Mutating a minibinder against a bacterial VWA domain-containing protein

The target is a bacterial VWA domain-containing protein: MRAFGRWLMLALCLFGLTAGGYHAYLGSHPKKVLVILDTSYPMGAVWEQVPAVLASLAGSRYAVFALASDKGRIHGWQASLELGRAVPYAPRNLKDLRQQLQFPELTEASEIYLITNAPPKEISTSTGWKIIHLEQTH

The starting binder has 72 residues: QEEGEGEKERKERERPLKFFKRINKAFQKIFIKKMKKYDRYLRRRGRERERRRAIKIAKIILKINDELLKPP

A model of the two together, with the target as the first chain:
């Protein structure tokens, strides 16, 4: 019993140290997530959903976030996604977003999301971008 | 295709994470071997209550360890 108890304590320490190292590394090397938000007029139909989607994305542990629209950068790397005063205000243009947008977070990000209600055929993005498609609720 | 700076950084960040997981999994294999040996010992001795307790404890420890290593 005592010998088993000692081995059990040793195992708990080894599991704890490796798990602790894993989480310490995640905390010091956060994932860089860029969110690109479609701010075109058609987004007005689903705009009320945007704060909830941003809050869901920002709930990720061990990540930092940058926010941009299809027209430019809104904020740089920080712990939260803040919409600010962004509103839908211009005709939609989602073709060649990577070429149109110029800010450092675009190349620094390890994950890129695009939030839009556009049909897939109107979207031309780089391979690896994740599309969050919003639909009207009834 | 050319990778962006963020994609290279993601791959570099994943390397140490995989290392910690690999070491932890190696410890799990050793732990399981030890628990199987202890289970046989208790079974030979007819200590069935202690055997059931040890199995329950081992399952709890492994479950907690797996949860701690899940991606965020």
């Amino acid at each position: 019993m005592r010998a088993f108890g000692r081995w059990l304590m040793l195992a708990l320490c080894l599991f704890g140290l490796t798990a602790g190292g894993y989480h310490a590394y995640l905390g010091s090397h956060p994932k860089k997530v860029l969110v690109i938000l479609d701010t075109s007029y058609p987004m007005g139909a689903v705009w009320e959903q945007v704060p909830a989607v941003l809050a869901s994305l920002a709930g990720s542990r061990y990540a930092v976030f940058a926010l941009a629209s299809d027209k430019g950068r809104i904020h740089g790397w920080q712990a939260s996604l803040e919409l600010g005063r962004a509103v839908p205000y211009a005709p939609r243009n989602l073709k060649d977003l990577r070429q149109q947008l110029q800010f450092p977070e675009l190349t620094e990000a390890s994950e890129i999301y695009l939030i839009t209600n556009a049909p897939p055929k109107e979207i031309s993005t780089s391979t690896g971008w994740k599309i969050i498609h919003l639909e009207q609720t009834h | 295709q050319e990778e962006g700076e963020g994609e290279k950084e993601r791959k570099e960040r994943e390397r140490p994470l995989k290392f910690f997981k690999r070491i932890n999994k190696a410890f799990q294999k050793i732990f399981i071997k030890k628990m199987k040996k202890y289970d046989r010992y208790l079974r030979r001795r007819g200590r069935e209550r202690e055997r059931r307790r040890a199995i329950k404890i081992a399952k709890i420890i492994l479950k907690i360890n797996d949860e701690l290593l899940k991606p965020p």

The site runs along a largely hydrophobic target helix, from Phe4 to Leu26, and continues onto a more polar patch around target His29 to Lys32 and Thr107 to Ser110. The binder's first helix spans both parts, and its second lies against target Leu8, Leu12, Phe15, Ala19 and Tyr22. All structures and binding effects here are model predictions, so experiments might disagree. Below, target residues are labelled as such, and the rest are the binder's.

Round 1 is I23S, predicted to be an affinity-neutral change. Ile23 rests against target Thr18, which the smaller serine only grazes, so that contact seems to contribute little. The starting design remains the running best.

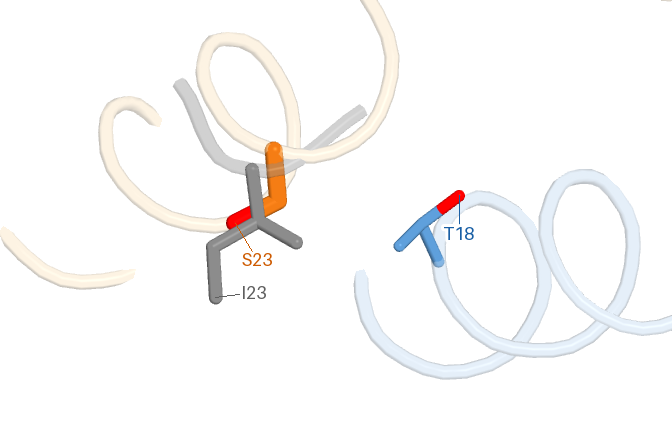
I23S beside target Thr18, with the old side chain gray, the new one orange and the target blue. Dashes in these pictures mark polar contacts in a single prediction; the text goes by what most predictions agree on, which may be fewer bonds.

Round 2 alters the binder by K21I+L69A, and its modelled grip loosens. Ile21 meets target Tyr22 as the lysine does. Leu69 sits against target Ala19 and Tyr22, whereas alanine hardly reaches the tyrosine. Lost hydrophobic packing is a plausible cause, though the pair doesn't isolate it. Neither mutation is kept.

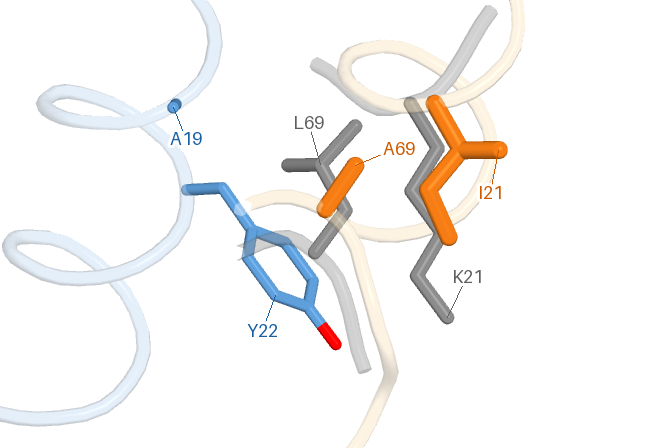
K21I+L69A with target Ala19 and Tyr22.

Round 3 sets E5L+R13F against the running best, and its predicted binding is inferior. Leu5 loses the backbone hydrogen bond from Glu5 to target Thr107. Arg13 lies against target His29 and Lys31, while Phe13 keeps the histidine but turns to target Tyr25 and Leu26. Gly6, Glu9 and Arg10 also lose their contacts, suggesting that the new aromatic packing can't make up for releasing the polar patch. The pair is dropped.

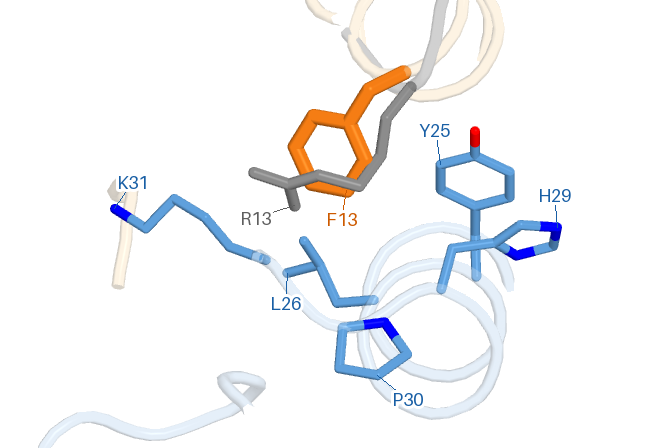
R13F among target Tyr25, Leu26, His29, Pro30 and Lys31.

Round 4, E12K, is computed to be neutral for affinity. Either side chain only brushes target Tyr25, which is probably why reversing the charge matters so little. Glu12 stays.

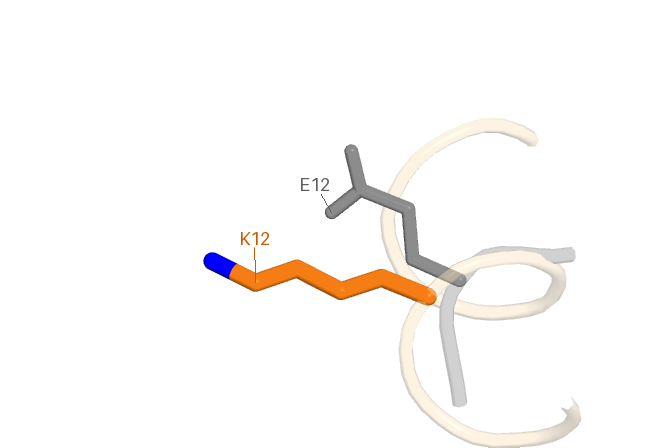
E12K, with no target residue near enough to draw.

Round 5 makes E12K+K21L, and the expected grip stays about as it was. Position 12 remains peripheral, and leucine takes over the lysine's contact with target Tyr22. The salt bridge from Glu9 to target Lys32 disappears at no evident net cost. The running best is unchanged.

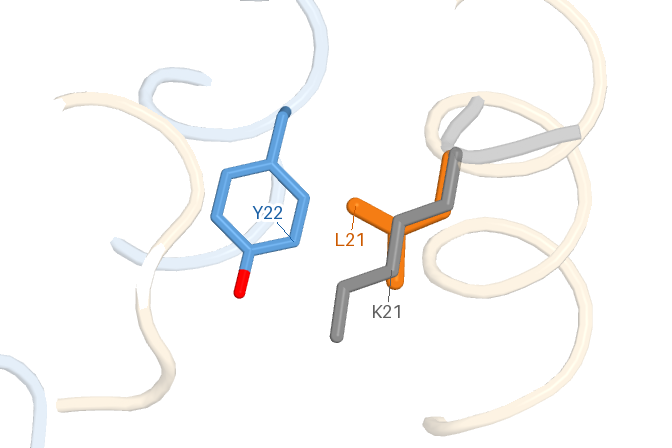
K21L next to target Tyr22.

Round 6 compares N65H with the running best, and modelled binding comes out weaker. Both side chains touch target Phe15, but contacts shift elsewhere: Gln28 leaves that ring, Ile23 leaves target Thr18 and Pro72 leaves target Leu26, while Phe20 and Asn24 gain packing. The bulkier histidine may change how the helices settle on the target. Asn65 stays.

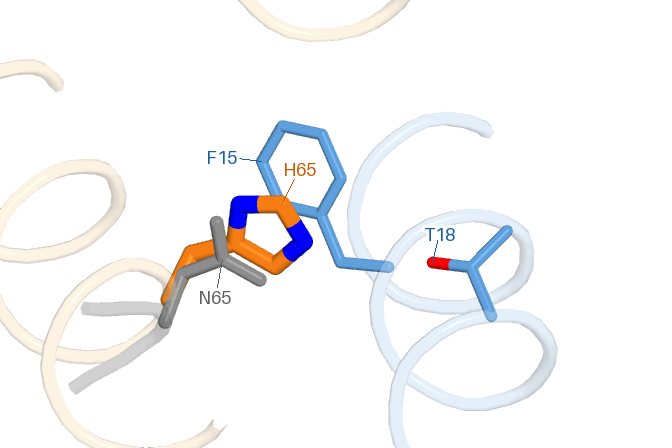
N65H with target Phe15 and Thr18.

Round 7, Y38M+I61V, has little effect on predicted affinity. Methionine replaces tyrosine against target Phe4. Valine, a carbon smaller than isoleucine, keeps target Leu12 and Phe15 but no longer reaches target Leu8. These hydrophobic replacements seem tolerated together, but aren't carried forward.

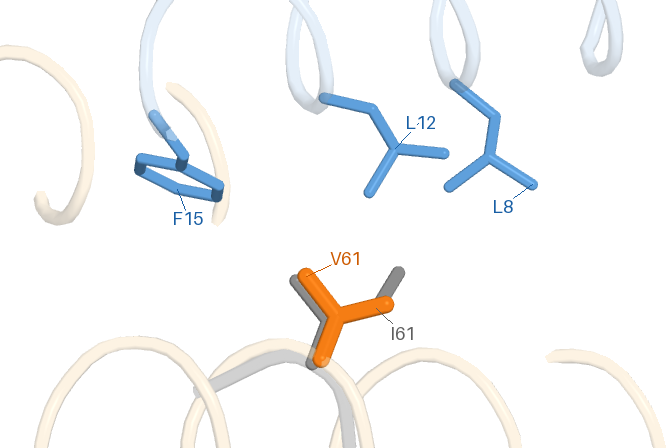
I61V with target Leu8, Leu12 and Phe15.

Round 8 introduces P16V, and the modelled grip tightens. Valine leans on target Tyr25 just as proline does. Elsewhere, Leu69 and Lys70 gain backbone hydrogen bonds to target Tyr22, and Arg13 stops packing against target His29. Proline lacks the amide hydrogen needed for regular helical bonding, so replacing it may let the first helix seat better. This variant becomes the running best.

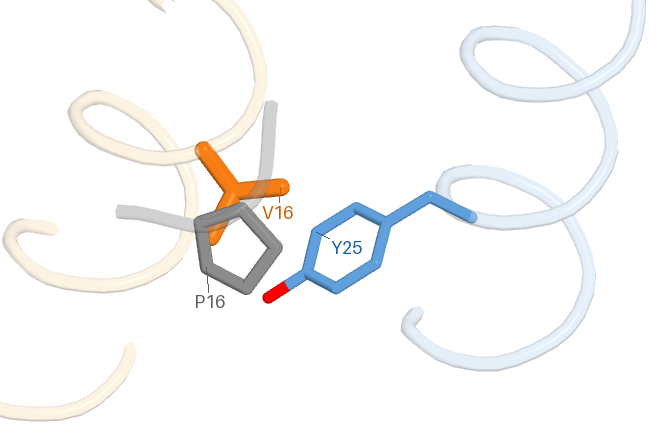
P16V beside target Tyr25.

Round 9 tests E9Y+K70I on top of P16V, and predicted binding is superior. Glu9 forms a salt bridge with target Lys32; Tyr9 instead lies against target His29, Pro30 and Lys32 and hydrogen bonds to the backbone of the first two. A ring tipped with a hydroxyl seems well suited to that exposed loop. Arg13 also gains contact with target Pro30.

Meanwhile, Ile70 gives up the backbone hydrogen bond to target Tyr22, Glu5 and Asn24 lose their hydrogen bonds to the target, and Ile23 leaves target Thr18. The contacts point toward the tyrosine, but this round alone can't divide the credit. Both mutations join the running best.

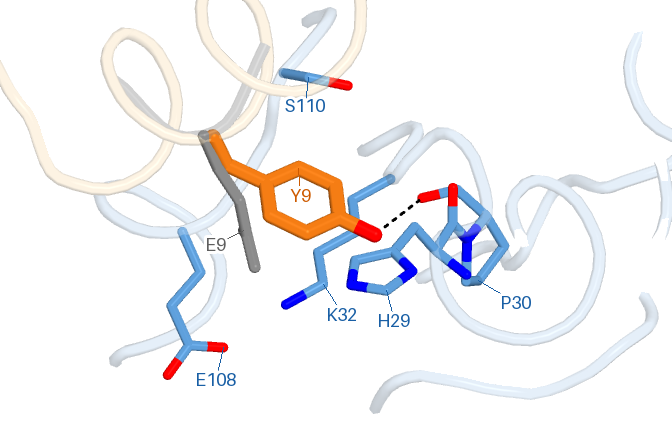
E9Y among target His29, Pro30, Lys32, Glu108 and Ser110.

Round 10, L69M, is an affinity-neutral change in the prediction. Methionine preserves leucine's packing with target Ala19 and Tyr22 and the backbone hydrogen bond to the latter, so a similarly sized hydrophobic side chain appears to do the same job. Leu69 stays.

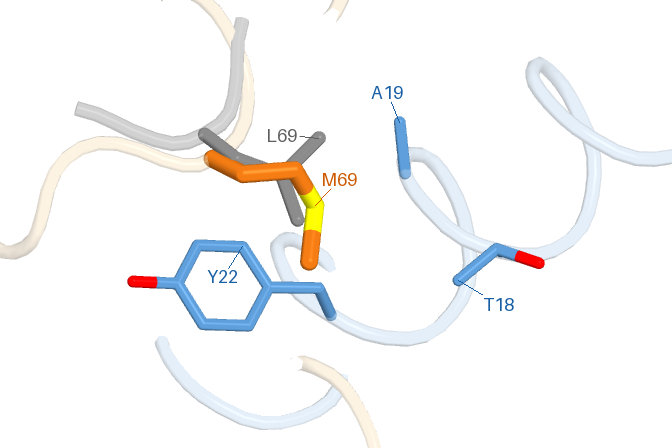
L69M with target Thr18, Ala19 and Tyr22.

Round 11 changes the binder by F31Y, which loosens its computed hold. In the running best, Phe31 sits among target Trp7, Ala11 and Phe15. Tyrosine loses the tryptophan contact, and farther away Arg13 slips off target Pro30. The added hydroxyl probably fits poorly in such nonpolar surroundings, where shedding its water is costly. Phe31 stays.

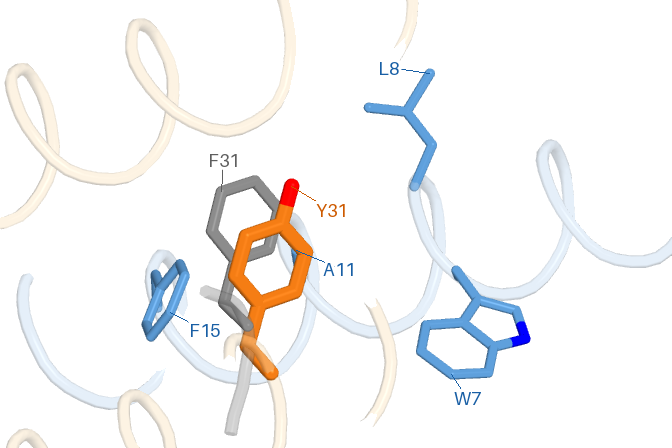
F31Y among target Trp7, Leu8, Ala11 and Phe15.

Round 12 puts E5H+R13D up against the running best, and its predicted binding is far inferior. His5 removes a like-charge pairing with target Glu108 but scarcely touches target Thr107. Arg13 hydrogen bonds to the backbone of target His29 and lies along target Pro30 and Lys31, whereas the short aspartate bonds to target Tyr25 instead. Tyr9 loses its packing too. As in round 3, changing positions 5 and 13 together disrupts the polar patch, plausibly because arginine's reach is gone. Both mutations are discarded.

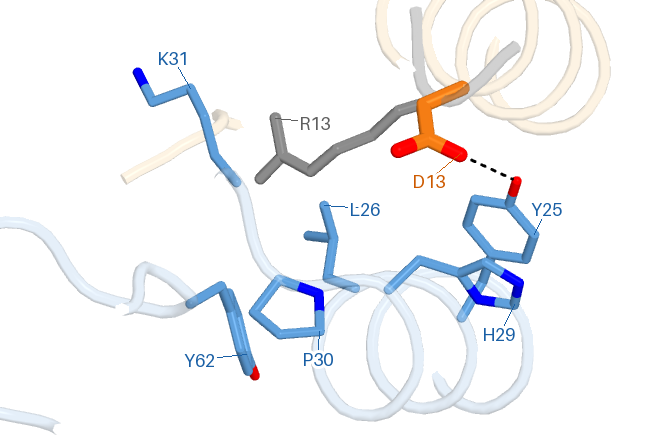
R13D with target Tyr25, Leu26, His29, Pro30, Lys31 and Tyr62.

Round 13, Y9E+L69M, is predicted to reduce affinity. Met69 again keeps leucine's contacts, while glutamate loses the tyrosine's packing and hydrogen bonds and only skims target Lys32 and Glu108. Since L69M alone is about neutral, the loss most likely comes from Y9E, which supports a role for Tyr9 in the round 9 gain. The running best stands.

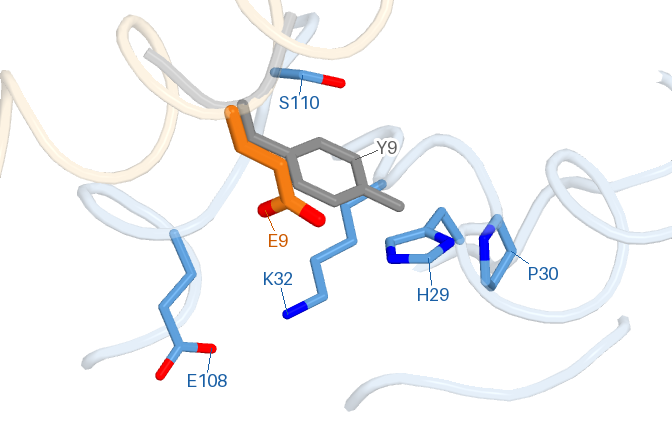
Y9E among target His29, Pro30, Lys32, Glu108 and Ser110.

Round 14 brings in N65Y+L68W, and the modelled grip loosens greatly. Tyr65 still touches target Phe15, and Trp68 retains leucine's contact with target Ala19 and backbone hydrogen bond to target His23. Gln28 comes off target Phe15, as it does with N65H. Crowding by the larger rings is possible, but the contacts don't explain a drop this big. Neither is kept.

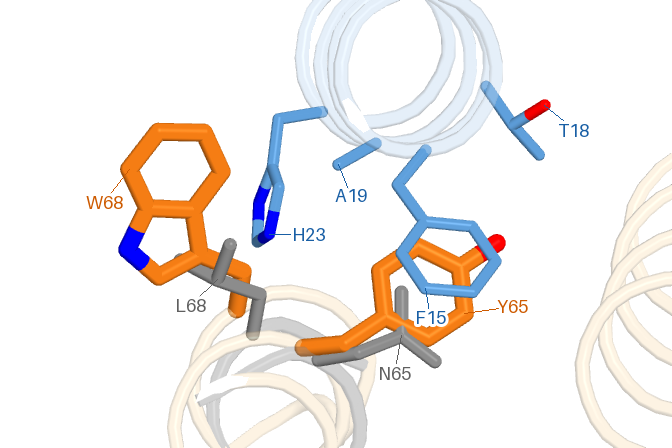
N65Y+L68W with target Phe15, Thr18, Ala19 and His23.

Round 15 weighs K21M+Y38H against the running best, and computed binding is poorer. Lys21 by now only grazes target Tyr22, and methionine finds no lasting contact. His38 stays against target Phe4, but its smaller, more polar ring may be a worse partner than tyrosine or the methionine of round 7. The contacts don't settle the cause, and the pair is dropped.

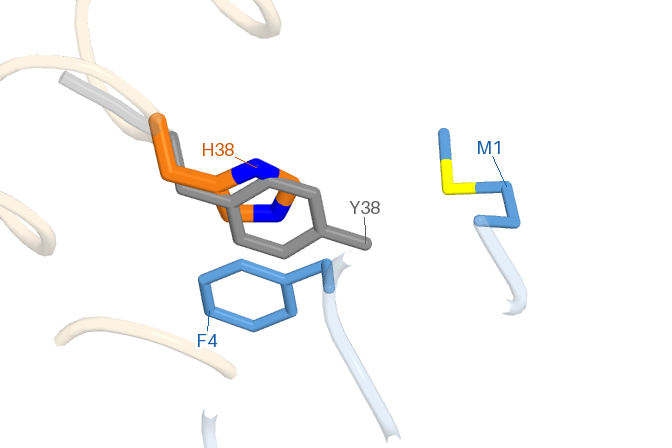
Y38H beside target Met1 and Phe4.

Round 16, E12L+L69R, is expected to lower affinity. Leu12 has no more contact with target Tyr25 than glutamate does. Arg69 loses the packing with target Ala19 and Tyr22 along with the backbone hydrogen bond. That makes it the likelier cause: leucine and methionine fill this spot, while alanine looks too small and arginine too polar. Neither mutation is adopted.

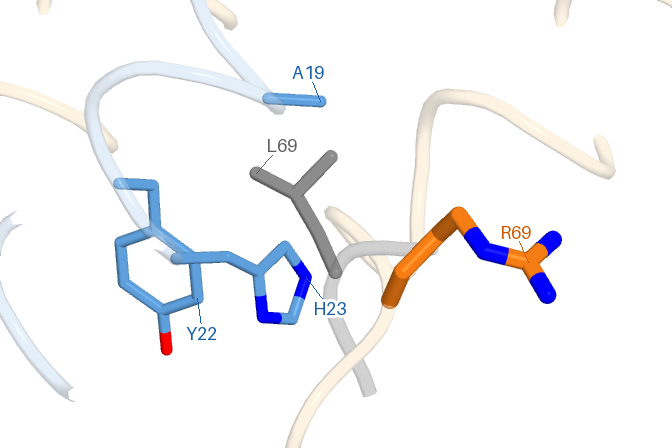
L69R with target Ala19, Tyr22 and His23.

The best design overall is therefore P16V+E9Y+K70I, with a confidently modelled interface and far better predicted binding than the start: QEEGEGEKYRKERERVLKFFKRINKAFQKIFIKKMKKYDRYLRRRGRERERRRAIKIAKIILKINDELLIPP

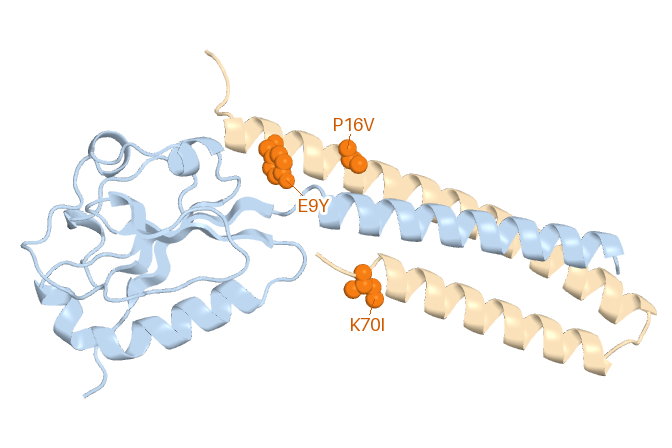
The final complex, with the target pale blue, the binder pale orange and the side chains of Tyr9, Val16 and Ile70 as orange spheres.

For this target, the predictions favor a long hydrophobic face matched to its helix. Leu17, Phe20, Phe27, Phe31, Met35 and Tyr38 supply it from the binder's first helix, and Ile61, Leu68 and Leu69 from the second, though several of these are never mutated here. Valine is preferred to proline at 16, phenylalanine to tyrosine at 31, and leucine or methionine suits 69. At the polar patch, the predictions favor side chains that both pack and hydrogen bond to the target's loop backbone, namely tyrosine at 9 and, on evidence from paired mutations only, arginine at 13. Positions 12 and 23 appear more forgiving.

They disfavor a tiny or charged residue at 69, added polarity at 31 and perhaps 38, and larger rings at 65 and perhaps 68. Above all, they favor keeping the polar patch and the hydrophobic helix engaged together.